Design review: a minibinder against an Araneoidea MADF domain-containing protein

The target is the MADF domain-containing protein from Araneoidea, possibly one domain of a longer chain.

Target sequence: MINSETLIALVHSNPELWDVGNMNYPNKSRRLKAWVCIAEKLGVTVEAAKSRWTNLRDLFRRELKKTLRMVKETGDPNAHEPRWRHFKSMLYLKDQMAKYETANCLQYDESLYPQTILGEP

Starting binder sequence: SLEEEKREIVQKSLNAINFLEKNGSPNIDPEMLISFLEFFEDLVEIKGVKLSEETRKTADKLKKELLKAGRDYKPEEKIEEIKEFIKKALQ

Modelled complex:
Amino acid sequence: MINSETLIALVHSNPELWDVGNMNYPNKSRRLKAWVCIAEKLGVTVEAAKSRWTNLRDLFRRELKKTLRMVKETGDPNAHEPRWRHFKSMLYLKDQMAKYETANCLQYDESLYPQTILGEP
Amino acid sequence: SLEEEKREIVQKSLNAINFLEKNGSPNIDPEMLISFLEFFEDLVEIKGVKLSEETRKTADKLKKELLKAGRDYKPEEKIEEIKEFIKKALQ
Repeated sequence: MINSETLIALVHSNPELWDVGNMNYPNKSRRLKAWVCIAEKLGVTVEAAKSRWTNLRDLFRRELKKTLRMVKETGDPNAHEPRWRHFKSMLYLKDQMAKYETANCLQYDESLYPQTILGEP
Repeated sequence: SLEEEKREIVQKSLNAINFLEKNGSPNIDPEMLISFLEFFEDLVEIKGVKLSEETRKTADKLKKELLKAGRDYKPEEKIEEIKEFIKKALQ
């Protein structure tokens, strides 16, 4: 079984996997090397580590979107507190996801994101 | 309401495993199904629904069986078993 908090921390340590401003973000070879290292440390296949990360990231994005919407509608920064234990550990993604959603209105391409099994926008 | 949240969890989870089945068959390895079960547990937590201790133990048993999967692993049978688990887990 994958330790999700360890996976989240390992991805955080490899900015090419989440930071759009990182020079290696589009670099397939560096991203694969990072995933191989992460998978090795977790004792799982690269496919399994990527699959779990895709699901975690998609869930985080949806919870962040709800949180930001509620803050905007109420003016209260604490209007929505997600009850998901991984939400706080994934907050390092917040600024990139807010920026990336704005850019996605103009240039979103599903091939830039791993296919999510949630199937929702 | 609580029942609406449960229904949504079940529907999203069934949609997700059906999508995995359609796009991954016949090459769905046991680790993918373990990851799916963890996704189901995340959805339950996000929606504020509680799993009974018995249900949590059943989920853990399914994951342990998948970790030990050998040559006799039959993804179609495990997928159906997981679908039945999802349908009953929140009753």

All structures and binding effects described here were computed, and none has been measured.

Trial 1. Entry — leucine in place of Ile46, binder against the target: a large predicted regression from the running best, which at this point was the starting design. Ile46 sits in the binder's helix 2, where it packed against the target's Leu59, Glu63 and Trp84, while its backbone hydrogen-bonded to the target's Arg83. The model could not place the variant reliably, so its new contacts are unknown. Leucine is as greasy as isoleucine and the same size, so the difference in shape is the likelier cause. The mutation was dropped.

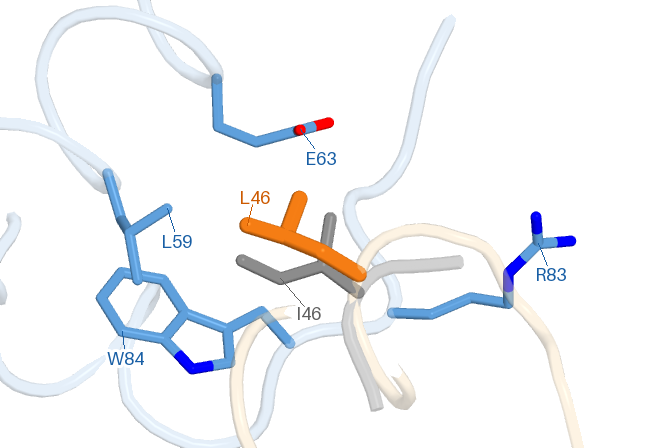
Leucine in place of Ile46, with the target's Leu59, Glu63, Arg83 and Trp84; the old side chain is gray, the new one orange and the target's residues blue. Dashes in these pictures mark polar contacts in a single prediction; the text goes by what most predictions agree on, which may be fewer bonds.

Trial 2. With lysine in place of Gly48, the binder was predicted to underperform the running best. Gly48 lies in the loop after helix 2 and came only lightly near the target's Arg83. No dependable pose emerged for the variant. Lysine put a long side chain where there had been none, which may have disturbed the fit. The starting design remained the running best.

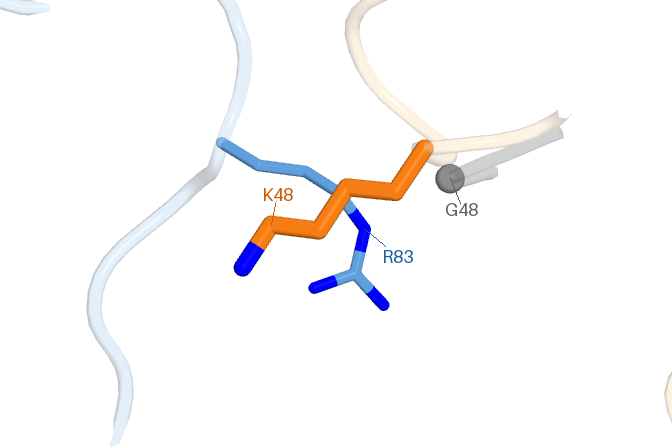
Lysine in place of Gly48, laid onto the earlier design's pose, near the target's Arg83.

Trial 3. With phenylalanine in place of Leu43 and methionine in place of Glu45, the target was predicted to be engaged worse than by the running best. Both positions are in helix 2. Leu43 had no lasting contact with the target. Glu45 had several: it packed on the target's Trp84 and Arg85, and its side chain formed a salt bridge with Arg85 and a hydrogen bond to that residue's backbone. Methionine carries no charge and cannot form that salt bridge, a probable part of the loss. The variant's pose was uncertain, though, and the two mutations were not separated. Neither was kept.

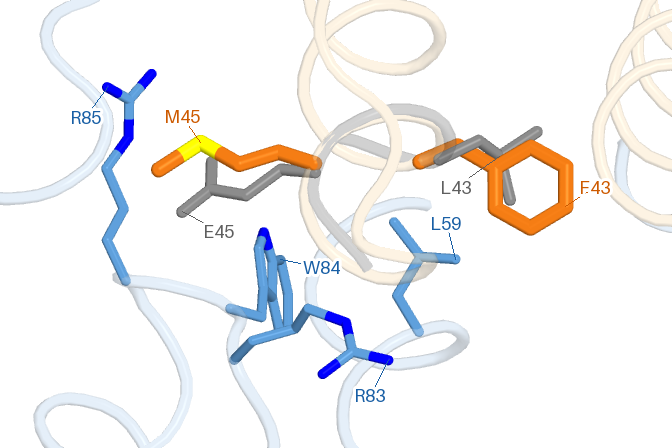
Phenylalanine in place of Leu43 and methionine in place of Glu45, laid onto the earlier design's pose, with the target's Leu59, Arg83, Trp84 and Arg85.

Trial 4. Adding aspartate in place of Glu38 and arginine in place of Asp42 to the binder was expected to make binding much weaker. In helix 2, Glu38 and Asp42 both formed salt bridges with the target's Arg52, and Asp42 also packed on Leu59 and Trp84 and hydrogen-bonded to Trp84. Arginine at position 42 would set a positive charge near the positive Arg52, so repulsion is a reasonable suspicion. Aspartate keeps the charge of Glu38 on a shorter side chain. With no trustworthy pose, the share of each mutation is unknown, and both were discarded.

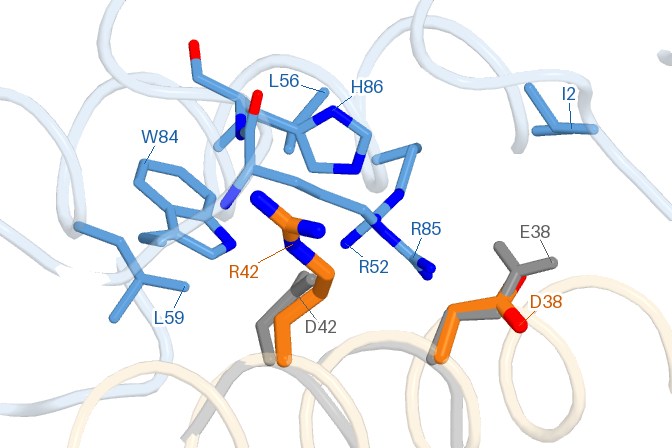
Aspartate in place of Glu38 and arginine in place of Asp42, laid onto the earlier design's pose, with target residues including Arg52, Leu59 and Trp84.

Trial 5. Note on phenylalanine in place of Ala16 with isoleucine in place of Glu38: predicted binding went down. Ala16, in helix 1, packed on the target's Ile117, and Glu38 held its salt bridge with Arg52. Isoleucine has no charge to offer Arg52, which may account for some of the drop, but the larger side chain at position 16 could also have contributed. The model gave no clear view of the new contacts. The running best was unchanged.

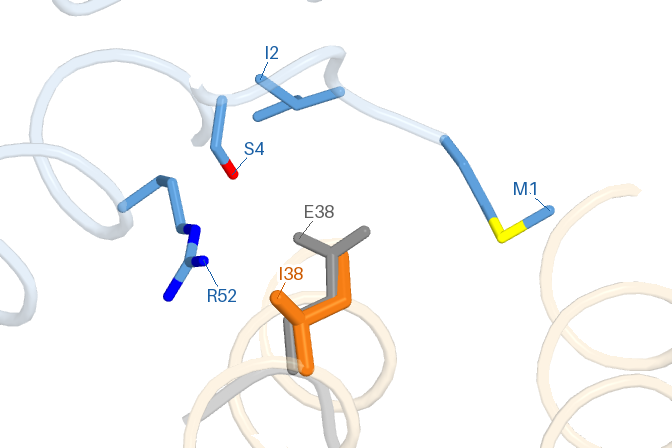
Isoleucine in place of Glu38, laid onto the earlier design's pose, with the target's Met1, Ile2, Ser4 and Arg52.

Trial 6. The variant with glutamine in place of Glu45 was predicted to bind the target less tightly than the running best. This mutation came alone. Glutamine is nearly the same size as glutamate and still polar, but it is neutral, so the salt bridge with the target's Arg85 is no longer possible. That points to the negative charge as what mattered, although the variant's own pose was too uncertain to confirm it. Glu45 stayed.

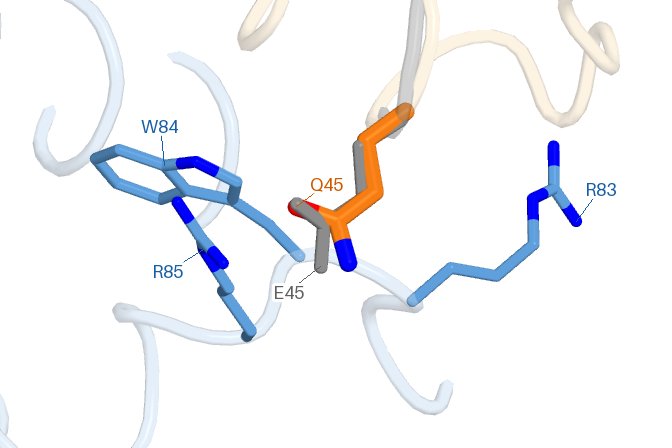
Glutamine in place of Glu45, with the target's Arg83, Trp84 and Arg85.

Trial 7. Entry — lysine in place of Glu45, binder against the target: a predicted regression from the running best. Here the charge was reversed rather than removed, so a positive side chain would face the target's Arg85 where a negative one had paired with it. Repulsion is the natural inference, again without a reliable pose to show it. The running best still carried Glu45.

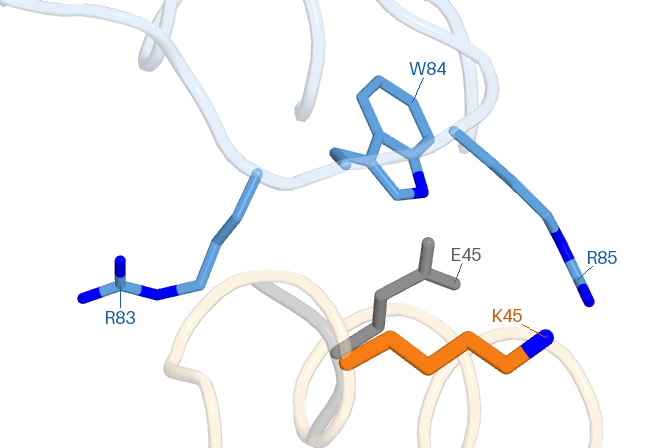
Lysine in place of Glu45, laid onto the earlier design's pose, with the target's Arg83, Trp84 and Arg85.

Trial 8. With phenylalanine in place of Lys47 and leucine in place of Lys63, the binder was predicted to underperform the running best. Lys47, near the end of helix 2, made only slight contact with the target's Arg83. Lys63, in helix 3, packed on the target's Met1. Both mutations swapped a charged side chain for a greasy one, yet the earlier contacts were modest and the new ones could not be resolved, so the result is not explained. Both were dropped.

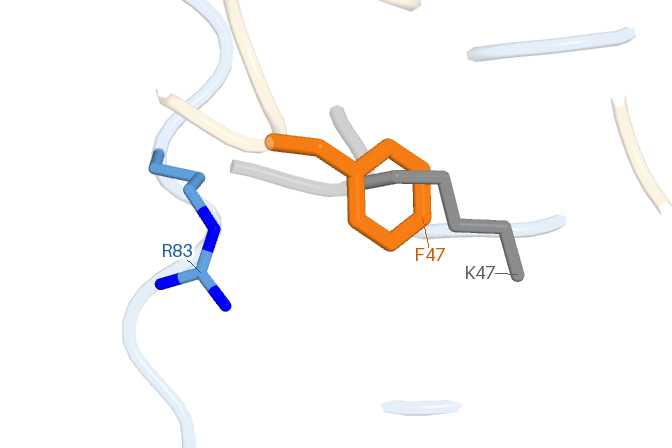
Phenylalanine in place of Lys47, laid onto the earlier design's pose, near the target's Arg83.

Trial 9. With alanine in place of Glu31 and aspartate in place of Gly48, the target was predicted to be engaged much worse than by the running best. Glu31, in helix 2, packed on the target's Thr45 and Ala48, and its side chain hydrogen-bonded to Thr45, including that residue's backbone. Alanine cannot make those bonds, a plausible source of much of the loss. The change at Gly48 came with it, however, and the pose was unclear. The starting design carried on.

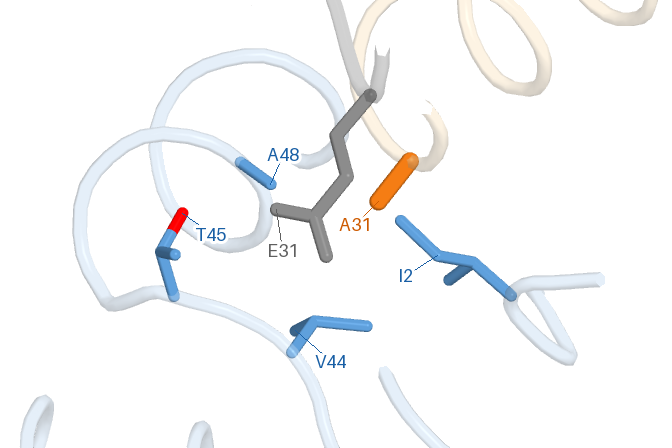
Alanine in place of Glu31, with the target's Ile2, Val44, Thr45 and Ala48.

Trial 10. Adding leucine in place of Phe39 to the binder was expected to make binding tighter. Phe39, in helix 2, packed on the target's Asn55, Leu59, Ile117 and Leu118, and leucine packed on the same four. Elsewhere, Glu31 lost its hydrogen bond to the backbone of Thr45, and Met32 lost its packing on Glu47. The contacts therefore do not explain the gain; they show only that this greasy patch accepts a smaller, non-aromatic side chain. The variant with Leu39 became the running best.

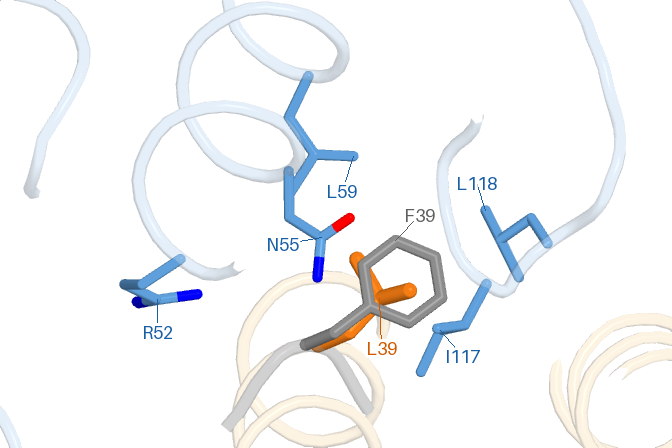
Leucine in place of Phe39, with the target's Arg52, Asn55, Leu59, Ile117 and Leu118.

Trial 11. Note on glutamine in place of Ala16 with alanine in place of Ile28: predicted binding went up. In the running best, Ala16 packed on the target's Leu118; glutamine only grazed Gln115 and Thr116. Position 28, in the loop before helix 2, had no lasting contact before or after. Nothing in these contacts accounts for the improvement, and the two mutations cannot be told apart. Both were carried forward.

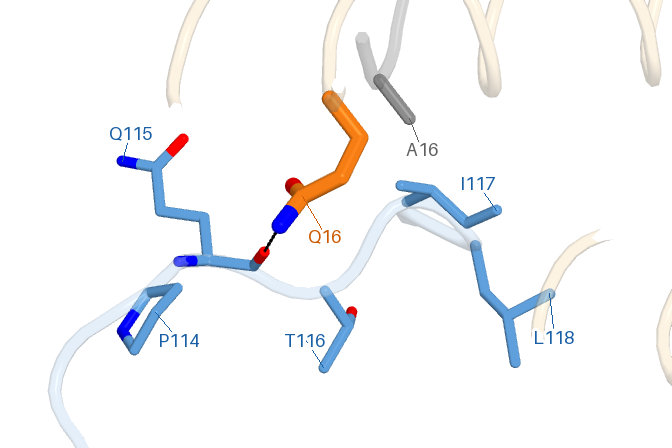
Glutamine in place of Ala16, with the target's Pro114, Gln115, Thr116, Ile117 and Leu118.

Trial 12. The variant with methionine in place of Ile46 was predicted to bind the target far less tightly than the running best. Ile46 was still packed on the target's Leu59, Glu63 and Trp84. Methionine, like leucine before it, is greasy but shaped differently from isoleucine, so greasiness alone does not seem to satisfy this site. The variant's contacts could not be modelled with confidence. Ile46 was retained.

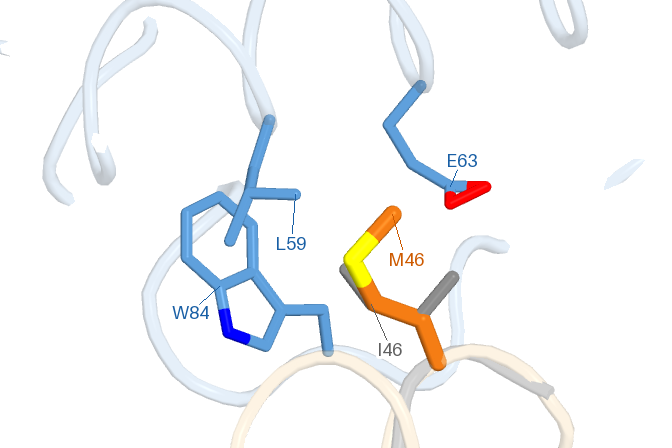
Methionine in place of Ile46, with the target's Leu59, Glu63 and Trp84.

Trial 13. Entry — arginine in place of Glu8 and glutamate in place of Lys63, binder against the target: a large predicted regression from the running best. Glu8, in helix 1, had no steady contact with the target, while Lys63 packed on Met1. Each mutation reversed a charge, but no salt bridge to the target was known at either position. The size of the drop is unexplained, and its division between the two is unknown. Neither was kept.

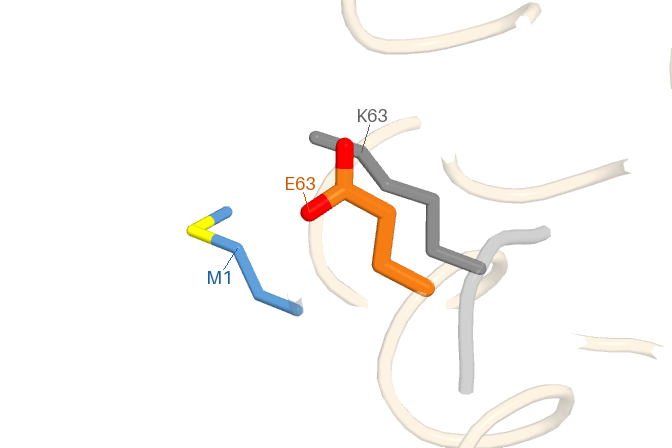
Glutamate in place of Lys63, with the target's Met1.

Trial 14. With leucine in place of Met32 and serine in place of Phe36, the binder was predicted to outperform the running best by a wide margin. Both positions are in helix 2. Met32 had packed on the target's Ser51; Leu32 packed on Glu47 and Ala48 instead. Position 36 had no steady contact either way. The whole pose shifted: Gln16 gained a hydrogen bond to Asn55, Asp29 gained one to Thr45, and Glu31 packed on Met1 but lost its bond to Thr45. The added polar contacts may have helped, though neither mutation can be credited alone. Both entered the running best.

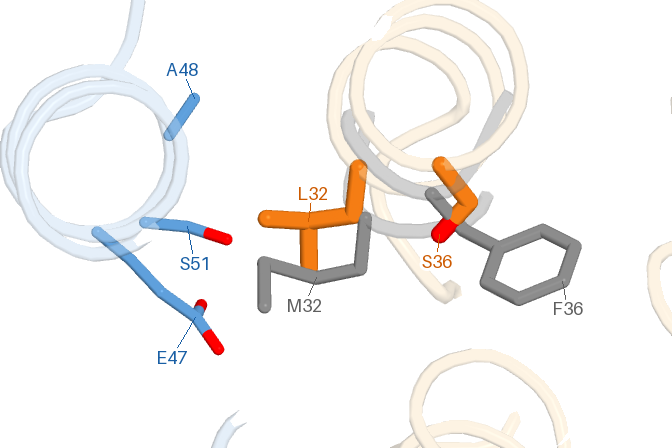
Leucine in place of Met32 and serine in place of Phe36, with the target's Glu47, Ala48 and Ser51.

Trial 15. With glutamate in place of Ser13, the target was predicted to be engaged much worse than by the running best. Position 13, in helix 1, touched nothing on the target before or after. The changes came elsewhere: Asp29 lost its hydrogen bond to Thr45 and sat near the like-charged Glu47, while Glu31 gave up its packing on Met1 and its bond to the backbone of Ile2, regaining one to Thr45. How a mutation at position 13 led to this is not clear. Ser13 stayed.

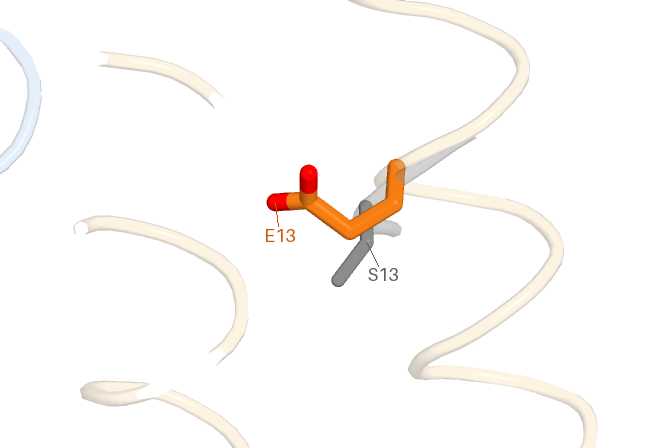
Glutamate in place of Ser13, with no target residue close enough to be drawn.

Trial 16. Adding leucine in place of Gln16 and tryptophan in place of Ser35 to the binder was expected to make binding much weaker. Gln16 hydrogen-bonded to the target's Asn55 and packed on Ile117; Ser35, in helix 2, lay lightly against Arg52 and Asn55. Leucine's side chain cannot hydrogen-bond, which may be one cost, and the bulk of tryptophan may be another. The pose was not reliable enough to choose between them. The running best was unchanged.

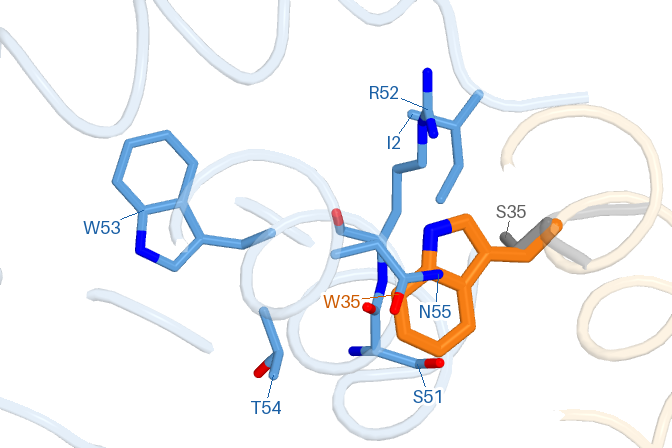
Tryptophan in place of Ser35, laid onto the earlier design's pose, with target residues including Ser51, Arg52 and Asn55.

Trial 17. Note on tyrosine in place of Ser13: predicted binding went down sharply. Tyrosine made no steady contact with the target, just as serine had made none. The one recorded loss was the hydrogen bond between the binder's Gln16, one helical turn away, and the target's Asn55. That loss may contribute, but it seems small beside the outcome. Ser13 was kept again.

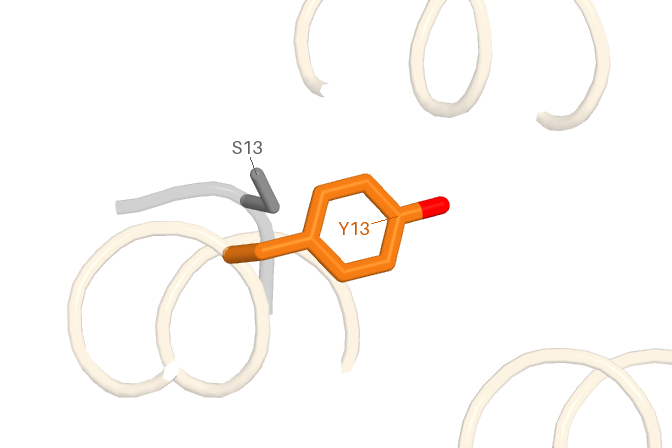
Tyrosine in place of Ser13, with no target residue close enough to be drawn.

Trial 18. The variant with tyrosine in place of Glu38 and glutamate in place of Ile46 was predicted to bind the target far less tightly than the running best. Glu38 packed on the target's Met1 and Arg52 and formed a salt bridge with Arg52; Ile46 kept its packing on Leu59, Glu63 and Trp84. Glutamate at position 46 would bring a negative charge close to the negative Glu63, a likely penalty, while tyrosine would forfeit the salt bridge. The pose was uncertain and the effects were not separated. Both were rejected.

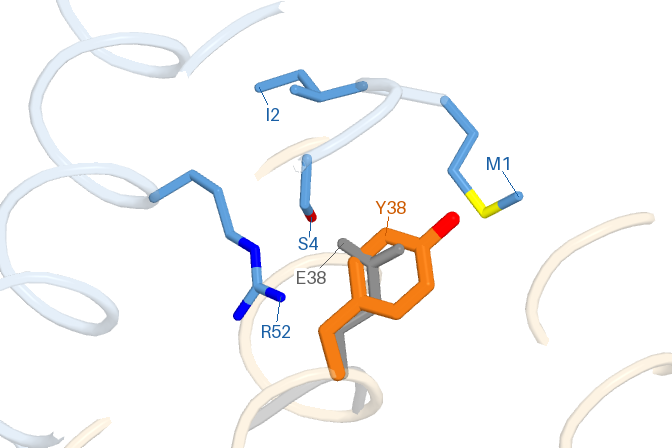
Tyrosine in place of Glu38, laid onto the earlier design's pose, with the target's Met1, Ile2, Ser4 and Arg52.

Trial 19. Entry — threonine in place of Gly48, binder against the target: a predicted regression from the running best. Threonine did gain packing on the target's Arg83. Elsewhere, Glu31 lost its packing on Met1 and its bond to the backbone of Ile2, gaining one to the backbone of Thr45, and Ile34 lost its packing on Met1. The local gain may have been outweighed by these losses near the target's first residues. Gly48 remained.

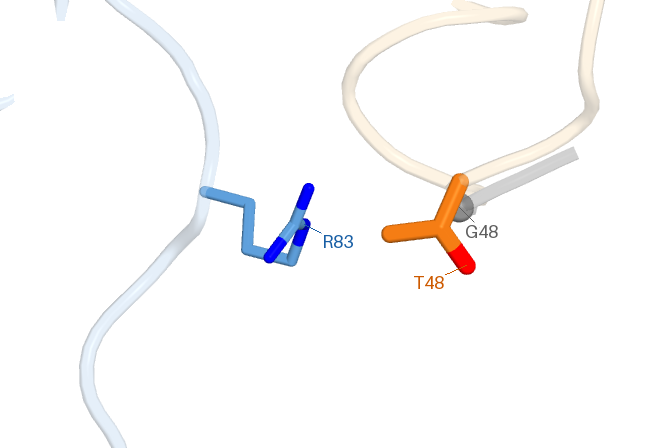
Threonine in place of Gly48, with the target's Arg83.

The overall best was therefore the design from trial 14, predicted to bind far better than the starting design. It carries Gln16, Ala28, Leu32, Ser36 and Leu39.

Final binder sequence: SLEEEKREIVQKSLNQINFLEKNGSPNADPELLISSLELFEDLVEIKGVKLSEETRKTADKLKKELLKAGRDYKPEEKIEEIKEFIKKALQ

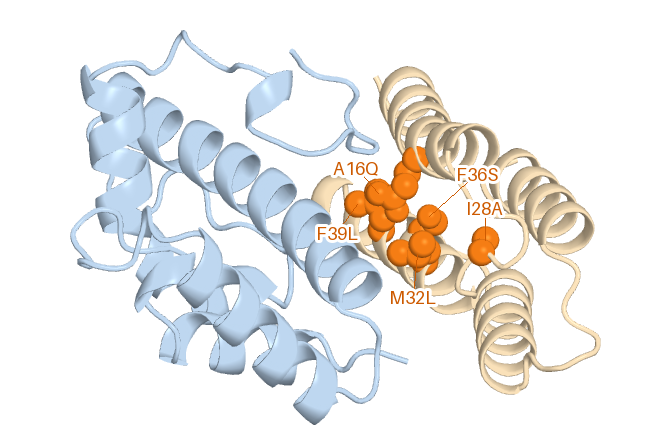
The whole final complex, with the target in pale blue, the binder in pale orange and the side chains that differ from the start as orange spheres.

The predictions favor a binder whose helix 2 carries most of the interface. Position 46 wants isoleucine against the target's Leu59, Glu63 and Trp84: leucine and methionine each fared far worse alone, and glutamate did so alongside another mutation. Position 45 wants glutamate for Arg85, since both neutral glutamine and positive lysine lost ground on their own. Glu38 and Asp42 pair with Arg52 and are best left negative, though they were only ever changed in company. Glu31 appears to need its polar side chain near Met1, Ile2 and Thr45, with the same caution. Position 39 favors leucine over phenylalanine on the patch around Asn55 and Leu59.

Glutamine at 16, alanine at 28, leucine at 32 and serine at 36 arrived in pairs, so their separate worth is open. Lys63 is safest kept, though it too was tested only in pairs. What to avoid is clearer: any side chain at Gly48, glutamate or tyrosine at Ser13 even though it touches nothing, and positive charge facing Arg85 or, more tentatively, Arg52.